Designing a minibinder against a cytochrome c oxidase subunit

How can a small helical protein hold a surface where greasy side chains, charged groups and exposed backbone lie side by side? Covering the greasy parts is usually favorable, but each polar group stripped of its water needs a new partner. This site, made of helices and loops on a cytochrome c oxidase subunit from Dikarya, poses that problem.

The target sequence, possibly one domain of the protein: MAEQLNLKTVEFDSRFPNQNQTRHCWQSYVDYFRCVNSKGEEFEPCKQFYKAYHTLCPNEWLEKWDEQRESGAFPAKLDA

The starting minibinder, 89 residues long: SLLEMKLEEAYELMVEIKNNVEKLQKMVREGDIDLKKASKILISIKKDLDRMGYLLKTNNFAKIDANLYTTVYNFYKSQYDQLFERFFQ

Backbone model:
């Protein structure tokens, strides 16, 4: 299910032809919010996920996903 | 600590590289090619990549951080090479 959701929410983009980096971006985004929701924003190990997704994910994807989270429409569960 | 400052510098370099790569990709996508502007942005990306490579080579970052930053470095180095070829051959 998570891989299906990842494939549905991440369109092919010629800027990211390597599916490993696309998957890395998505997983880091999801893991960050799961981590902070479970452990709190001050939990140092969450920072690795933040750094990964802020450096790997296209800004347009982040804007879309942030809007989806704020509206309750994000396609994956982010609670612990 | 000095290592934490270098780690933060590396993060900031990668975000700057990402943003500049996206500027060039937008220029290509929209077809509004300005070679003077593209050259300035490519120079900035190359300078940041060189600094990033130096930081990775000269600092003993923890494995998790070193692996991430090496992955991101290699990814954007490849993107830089492709963009350079697109604009100048």
């Amino acid at each position: 299910m998570a891989e299906q959701l990842n494939l549905k929410t991440v369109e092919f983009d010629s800027r990211f032809p390597n599916q490993n980096q696309t998957r890395h971006c998505w997983q880091s985004y999801v893991d960050y919010f799961r981590c902070v929701n479970s452990k709190g924003e001050e939990f140092e190990p969450c920072k690795q996920f933040y750094k990964a997704y802020h450096t790997l994910c296209p800004n347009e994807w982040l804007e879309k996903w942030d809007e989806q989270r704020e509206s309750g429409a994000f396609p994956a569960k982010l609670d612990a | 600590s000095l290592l934490e400052m270098k780690l933060e510098e590396a993060y900031e370099l990668m975000v700057e590289i990402k943003n500049n790569v996206e500027k060039l990709q937008k220029m290509v996508r929209e077809g509004d090619i300005d070679l003077k502007k593209a050259s300035k942005i490519l120079i900035s990306i190359k300078k940041d990549l060189d600094r990033m490579g130096y930081l990775l080579k000269t600092n003993n970052f923890a494995k998790i951080d070193a692996n991430l930053y090496t992955t991101v470095y290699n990814f954007y180095k490849s993107q830089y090479d492709q963009l350079f070829e697109r604009f100048f051959q």

All structures and outcomes here are computed predictions, untested by experiment. Each step edits the best design so far, and edits always refer to binder residues.

1. I need a binder at least as good as the start. Does Val28→Asp + Glu85→Arg clear that bar? Yes, it is predicted to surpass it. Neither position 28 in helix 1 nor position 85 in helix 3 holds a lasting contact with the target, before or after, so contacts do not explain the gain. Both edits are carried forward.

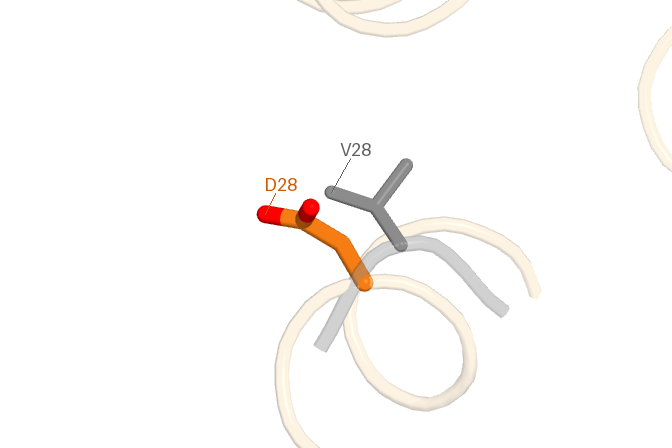
Val28→Asp, with the old side chain gray and the new one orange; target residues, blue in close-ups, are too distant to appear here. These views use one predicted model apiece and draw its polar contacts as dashes; the text follows the consensus of the predictions, so the two can differ.

2. Could Tyr76→Ser cost the binder some of its grip? No, the predicted grip stays about as before. Tyr76, in helix 3, hydrogen-bonds to the backbone of target Thr55, while the short serine finds no regular partner. The tyrosine's bond therefore seems to contribute little, and the edit is not kept.

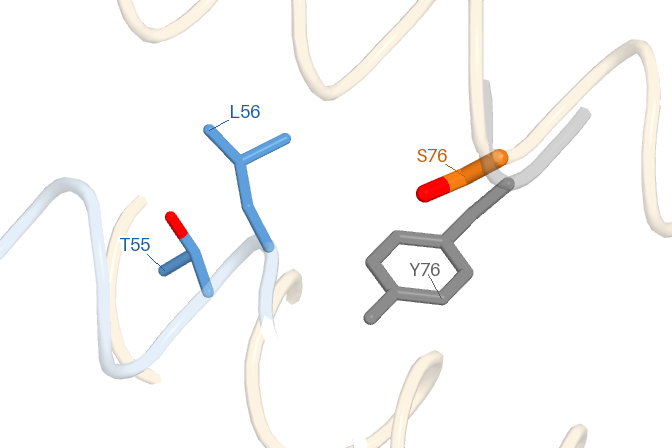
Tyr76→Ser beside target Thr55 and Leu56.

3. Where does Glu22→Gln + Gln79→Met belong: stronger binder, weaker binder, or no change? Essentially no change, as modelled. In helix 1, Gln22 lies against target Pro58 and Asn59 and hydrogen-bonds to the latter's backbone and side chain, just as glutamate does, suggesting that the charge is dispensable. In helix 3, Met79 grazes target Asn18, where Gln79 has no settled contact. Elsewhere, binder Gln25 meets target Phe16, and binder Asp28 gains a salt bridge and a backbone hydrogen bond with target Arg15. These additions bring no net benefit, and neither edit is kept.

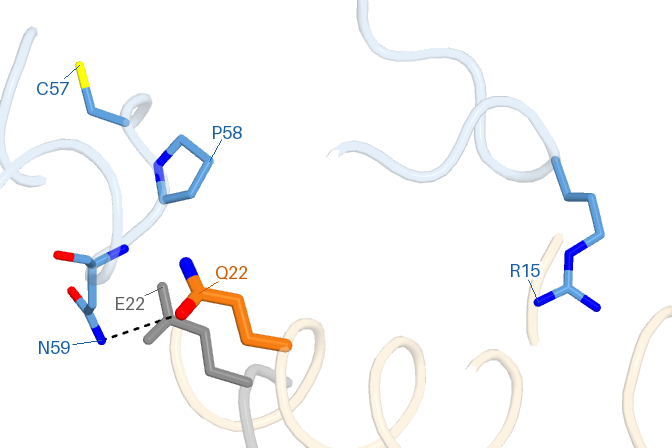
Glu22→Gln with target Arg15, Cys57, Pro58 and Asn59.

4. Suppose Lys18→Phe + Asn19→Leu were present. Would this become a poorer binder? Yes, it is predicted to be far poorer. In helix 1, Lys18 hydrogen-bonds to the backbone of target His54 and Cys57, and both Lys18 and Asn19 bond to target Asn59. The hydrophobic replacements cannot form such bonds, and the variant cannot be placed reliably on the target. Either edit could be responsible, and both are dropped.

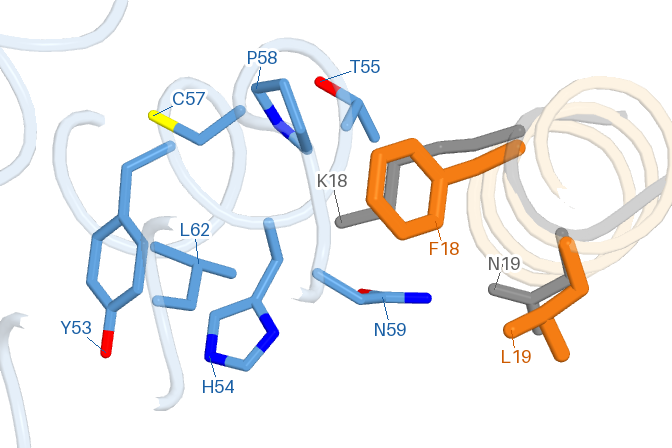
Lys18→Phe + Asn19→Leu laid onto the earlier pose, near target His54, Cys57 and Asn59.

5. Does Tyr76→Arg at least match the best design so far? Yes, and in the prediction it does better. Where tyrosine bonds to the backbone of target Thr55, arginine reaches the backbone of both Thr55 and Leu56. Its flexible, positively charged side chain probably suits the carbonyl oxygens exposed at the end of this target helix. Arg76 is carried forward.

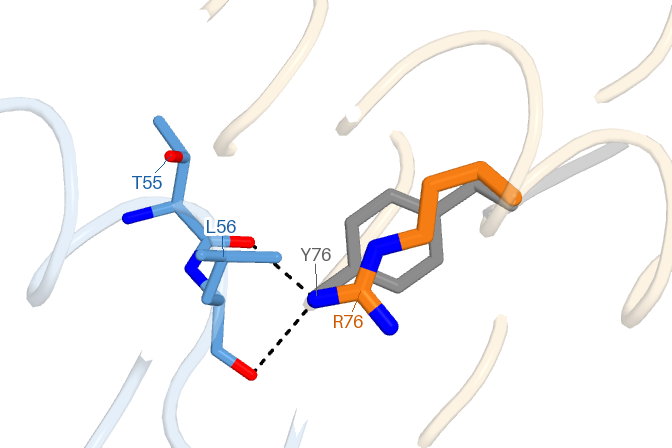
Tyr76→Arg beside target Thr55 and Leu56.

6. Could Ile64→Thr loosen the binder's hold? No, the computed hold is much the same. Ile64 in helix 3 rests against target Gln48, and the smaller, more polar threonine gives up that contact, which appears to matter little. Ile64 stays.

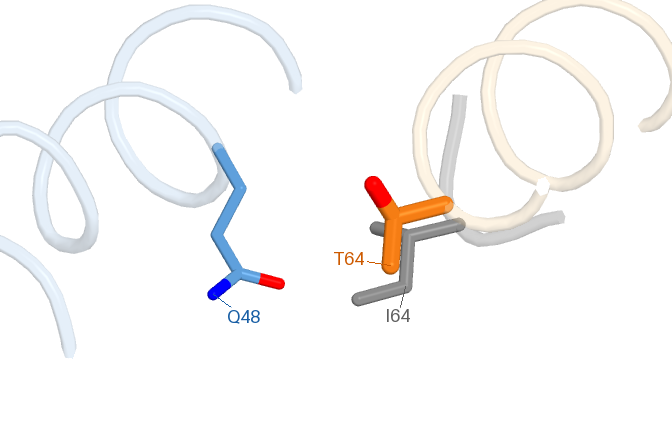
Ile64→Thr beside target Gln48.

7. Which bin fits Met14→Gln: stronger, weaker, or unchanged? Weaker, by a large predicted margin. Both side chains sit against target Thr55 from helix 1, but binder Phe75 loses its contact with target Leu56. A plausible reading is that a polar amide is costly to bury here and unsettles the surrounding packing. The edit is dropped.

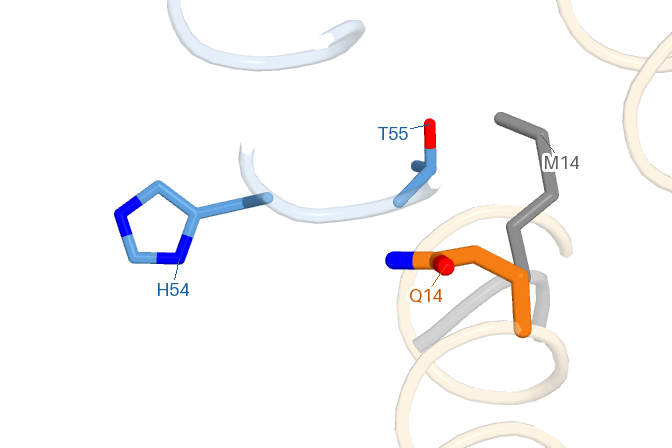
Met14→Gln with target His54 and Thr55.

8. With Lys18→Glu in place, would the binder be poorer? Yes, far poorer by prediction, with no trustworthy bound arrangement. Lysine can donate hydrogen bonds to the backbone carbonyls of target His54 and Cys57 and to target Asn59. Glutamate cannot, and its negative charge is probably unwelcome among those oxygens. Lys18 stays.

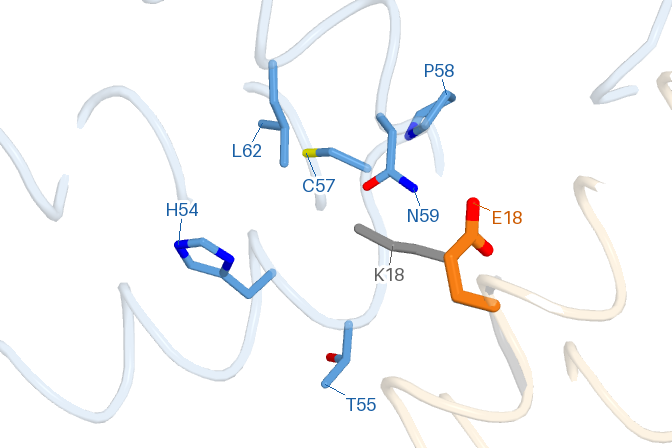
Lys18→Glu laid onto the earlier pose, near target His54, Cys57 and Asn59.

9. The bar is the best design so far. Does Val15→Ile + Gln25→Glu + Leu42→Phe reach it? Yes, it is expected roughly to match it. In helix 1, the larger Ile15 settles against target His54 and Thr55, which valine only brushes, while Glu25 loses a faint contact with target Arg15. Position 42 in helix 2 engages the target in neither form. The effects may be small or may cancel, and none of the edits is kept.

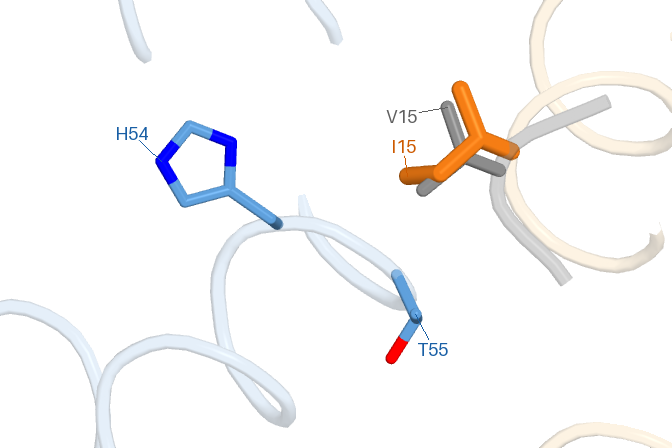
Val15→Ile with target His54 and Thr55.

10. Could Arg29→Lys cost some grip? No, the modelled grip stays about level. Arg29 in helix 1 lies near target Arg15, another positive charge, whereas lysine keeps no regular contact. Relieving that encounter might seem helpful, but the repulsion is probably mild. Arg29 stays.

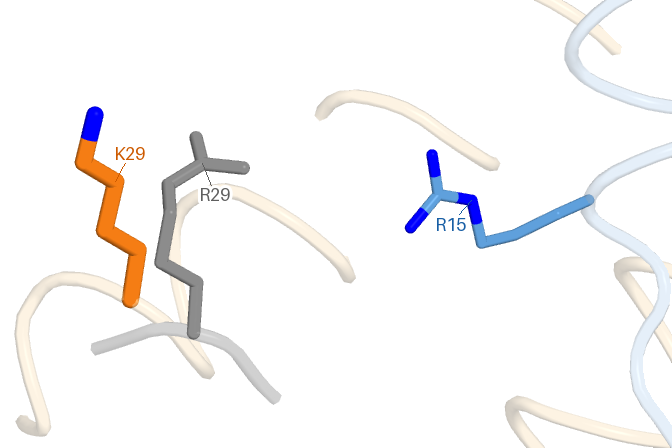
Arg29→Lys beside target Arg15.

11. How would you sort Met14→Ala + Tyr73→Phe + Arg86→Ile: stronger, weaker, or no change? Stronger, as predicted. Ala14 still touches target Thr55, while positions 73 and 86 in helix 3 have no persistent target contact before or after. The binder shifts, and its Val72 leaves target Thr55. Alanine, unlike glutamine, keeps position 14 nonpolar, which may be why it is acceptable, but the contacts do not reveal which edit helps. All three are carried forward.

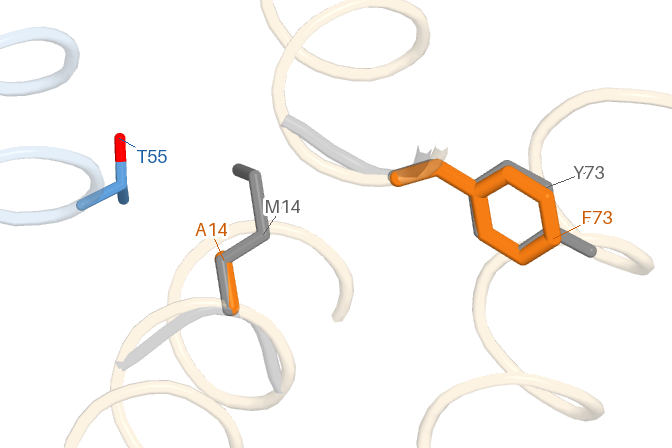
Met14→Ala + Tyr73→Phe with target Thr55, the old binder laid onto the new pose.

12. Suppose the binder carried Leu68→Trp + Arg76→Leu. Would it bind more poorly? Yes, much more poorly in the prediction. In helix 3, Leu68 lies against target Lys51 and Ala52, whereas the bulky tryptophan meets target His24, Ala52 and Leu56. Leu76 cannot keep arginine's bond to the backbone of target Thr55. As the binder moves, its Glu8 gains a salt bridge with target Lys51, but its Tyr11 and Val72 part from target His54 and Leu56, respectively. Added bulk, the lost bond or both may be to blame, and neither edit is kept.

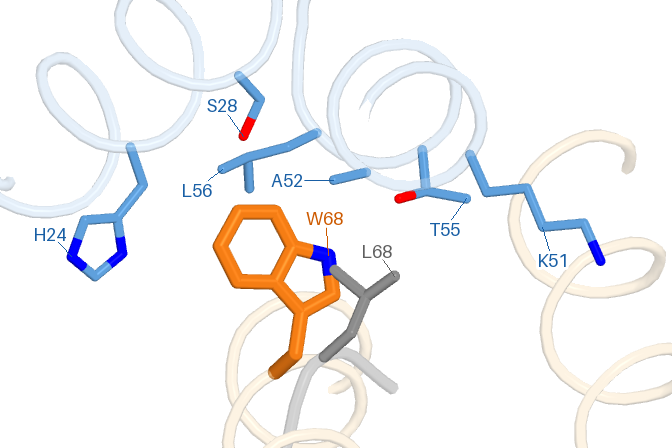
Leu68→Trp among target His24, Lys51, Ala52 and Leu56.

13. I need to equal the best design so far. Does Lys18→Tyr manage that? No, it is predicted to fall far short, and its position on the target is uncertain. Tyrosine has a hydroxyl donor, but a neutral group on a rigid ring apparently cannot reproduce lysine's bonds to target His54, Cys57 and Asn59. The edit is dropped.

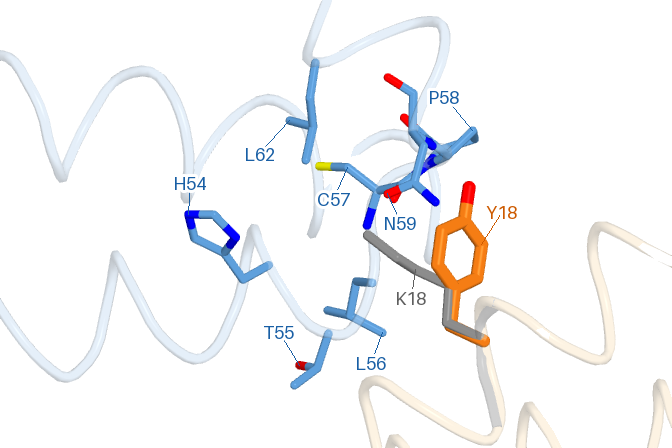
Lys18→Tyr laid onto the earlier pose, near target His54, Cys57 and Asn59.

14. Could Ser44→Glu weaken the hold on the target? No, the predicted hold is about as before. The binder shifts, but neither side chain at this helix 2 position engages the target, which probably explains why the added charge is tolerated. Ser44 stays.

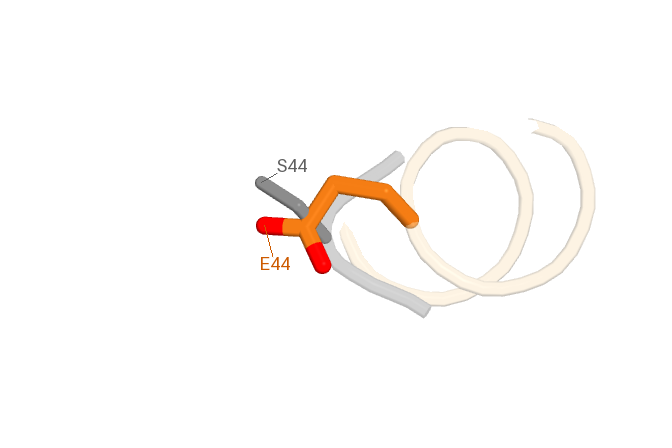
Ser44→Glu, with no target residue near enough to draw.

15. Is Tyr69→Trp + Phe75→Arg + Arg76→Leu stronger, weaker, or unchanged? Much weaker, as computed. All three positions lie in helix 3. Trp69 presses against target Lys51 and Thr55, where tyrosine only skims Lys51. Phe75 covers target Gln21 and Leu56, and its replacement bonds to their backbones but retains packing only with Gln21. Leu76 again loses the bond to target Thr55. The binder also shifts: its Glu8 pairs with target Lys51 as its Leu68 leaves that residue, its Val15 meets target His54, and its Tyr11 trades packing for a hydrogen bond to His54. The new contacts seemingly fail to repay the losses, though no single edit can be blamed. All are dropped.

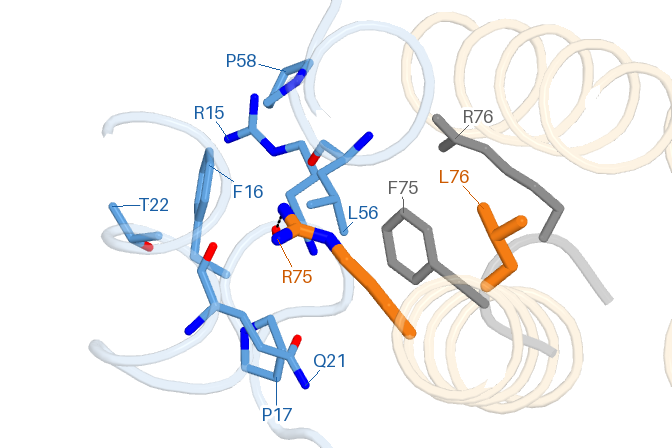
Phe75→Arg + Arg76→Leu near target Phe16, Gln21, Leu56 and Pro58.

16. Suppose Tyr11→Arg + Lys18→Arg + Val72→Leu were present. Would binding suffer? Yes, predicted binding suffers greatly, and no dependable complex emerges. Beforehand, Tyr11 in helix 1 spans target Lys51, His54 and Thr55, Val72 in helix 3 touches target Leu56, and Lys18 makes its usual hydrogen bonds. Arginine preserves the charge at position 18, but its broad tip may fit poorly. The other edits could equally be responsible, and none is kept.

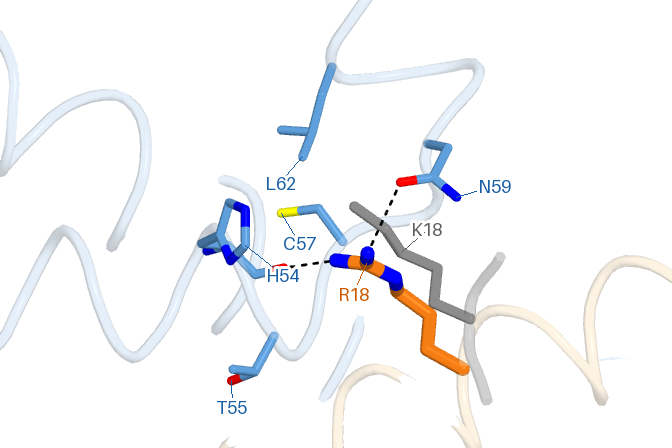
Lys18→Arg with target His54, Cys57 and Asn59.

17. Does Tyr69→Trp + Val72→Ile + Asn74→Glu clear the bar set by the best design so far? No, it falls far short in the prediction. Along helix 3, Trp69 goes beyond tyrosine's light touch on target Lys51 to lie against Lys51 and Thr55. Ile72 merely grazes target Thr55, where valine rests on target Leu56, and Glu74 loses a slight contact with target Phe16. In the shifted complex, binder Tyr11 bonds to target His54 and binder Lys18 meets target Thr55, but binder Leu68 leaves target Lys51. Larger side chains may displace helix 3, though the edits are not tested separately. They are dropped.

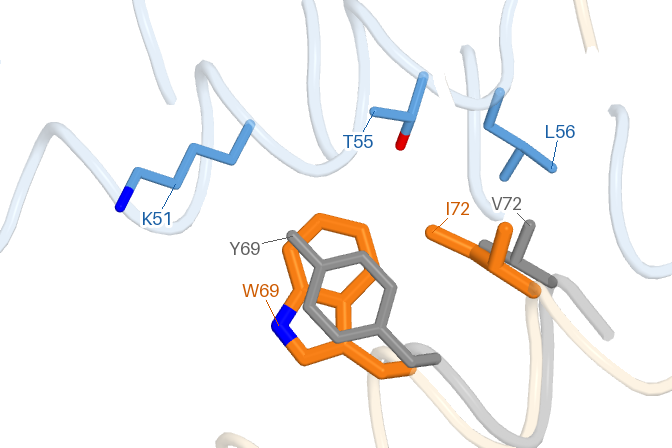
Tyr69→Trp + Val72→Ile with target Lys51, Thr55 and Leu56.

The best design overall comes from step 11 and is predicted to bind far better than the start. It carries Met14→Ala + Val28→Asp + Tyr73→Phe + Tyr76→Arg + Glu85→Arg + Arg86→Ile.

Its sequence: SLLEMKLEEAYELAVEIKNNVEKLQKMDREGDIDLKKASKILISIKKDLDRMGYLLKTNNFAKIDANLYTTVFNFRKSQYDQLFRIFFQ

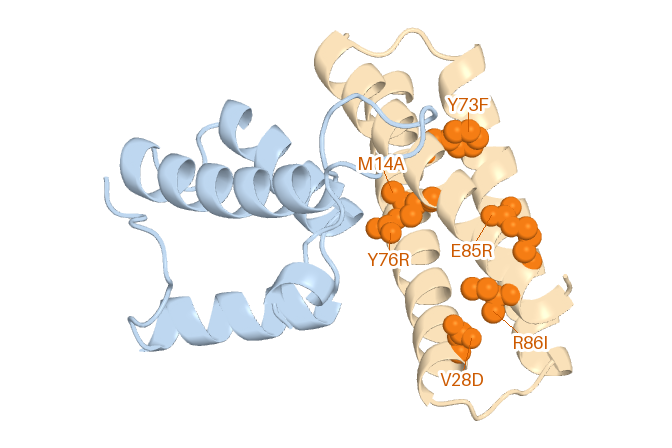
The whole final complex, with the target pale blue, the binder pale orange and side chains that differ from the start as orange spheres.

What does this target want from a binder? The predictions favor hydrogen-bond donors aimed at the exposed backbone from target His54 to Cys57. Binder Lys18 is the clearest case, since every variant replacing it fares far worse, and arginine outperforms tyrosine at binder position 76. Binder Asn19 and Glu22 supply polar partners for target Asn59, with glutamine apparently acceptable at 22.

Around these bonds, the predictions favor nonpolar packing: binder Tyr11 across target Lys51, His54 and Thr55, alanine or methionine at binder position 14 against target Thr55, and binder Leu68 on target Lys51 and Ala52. Binder Val72 and Phe75 cover target Leu56, with Phe75 also reaching target Gln21.

They disfavor acidic or aromatic residues at binder position 18 and glutamine at 14. Tryptophan at 68 or 69 and leucine at 76 also warrant caution, although they appear only alongside other edits. Extra contacts alone are a poor guide to predicted binding, especially when they come at the expense of the existing fit.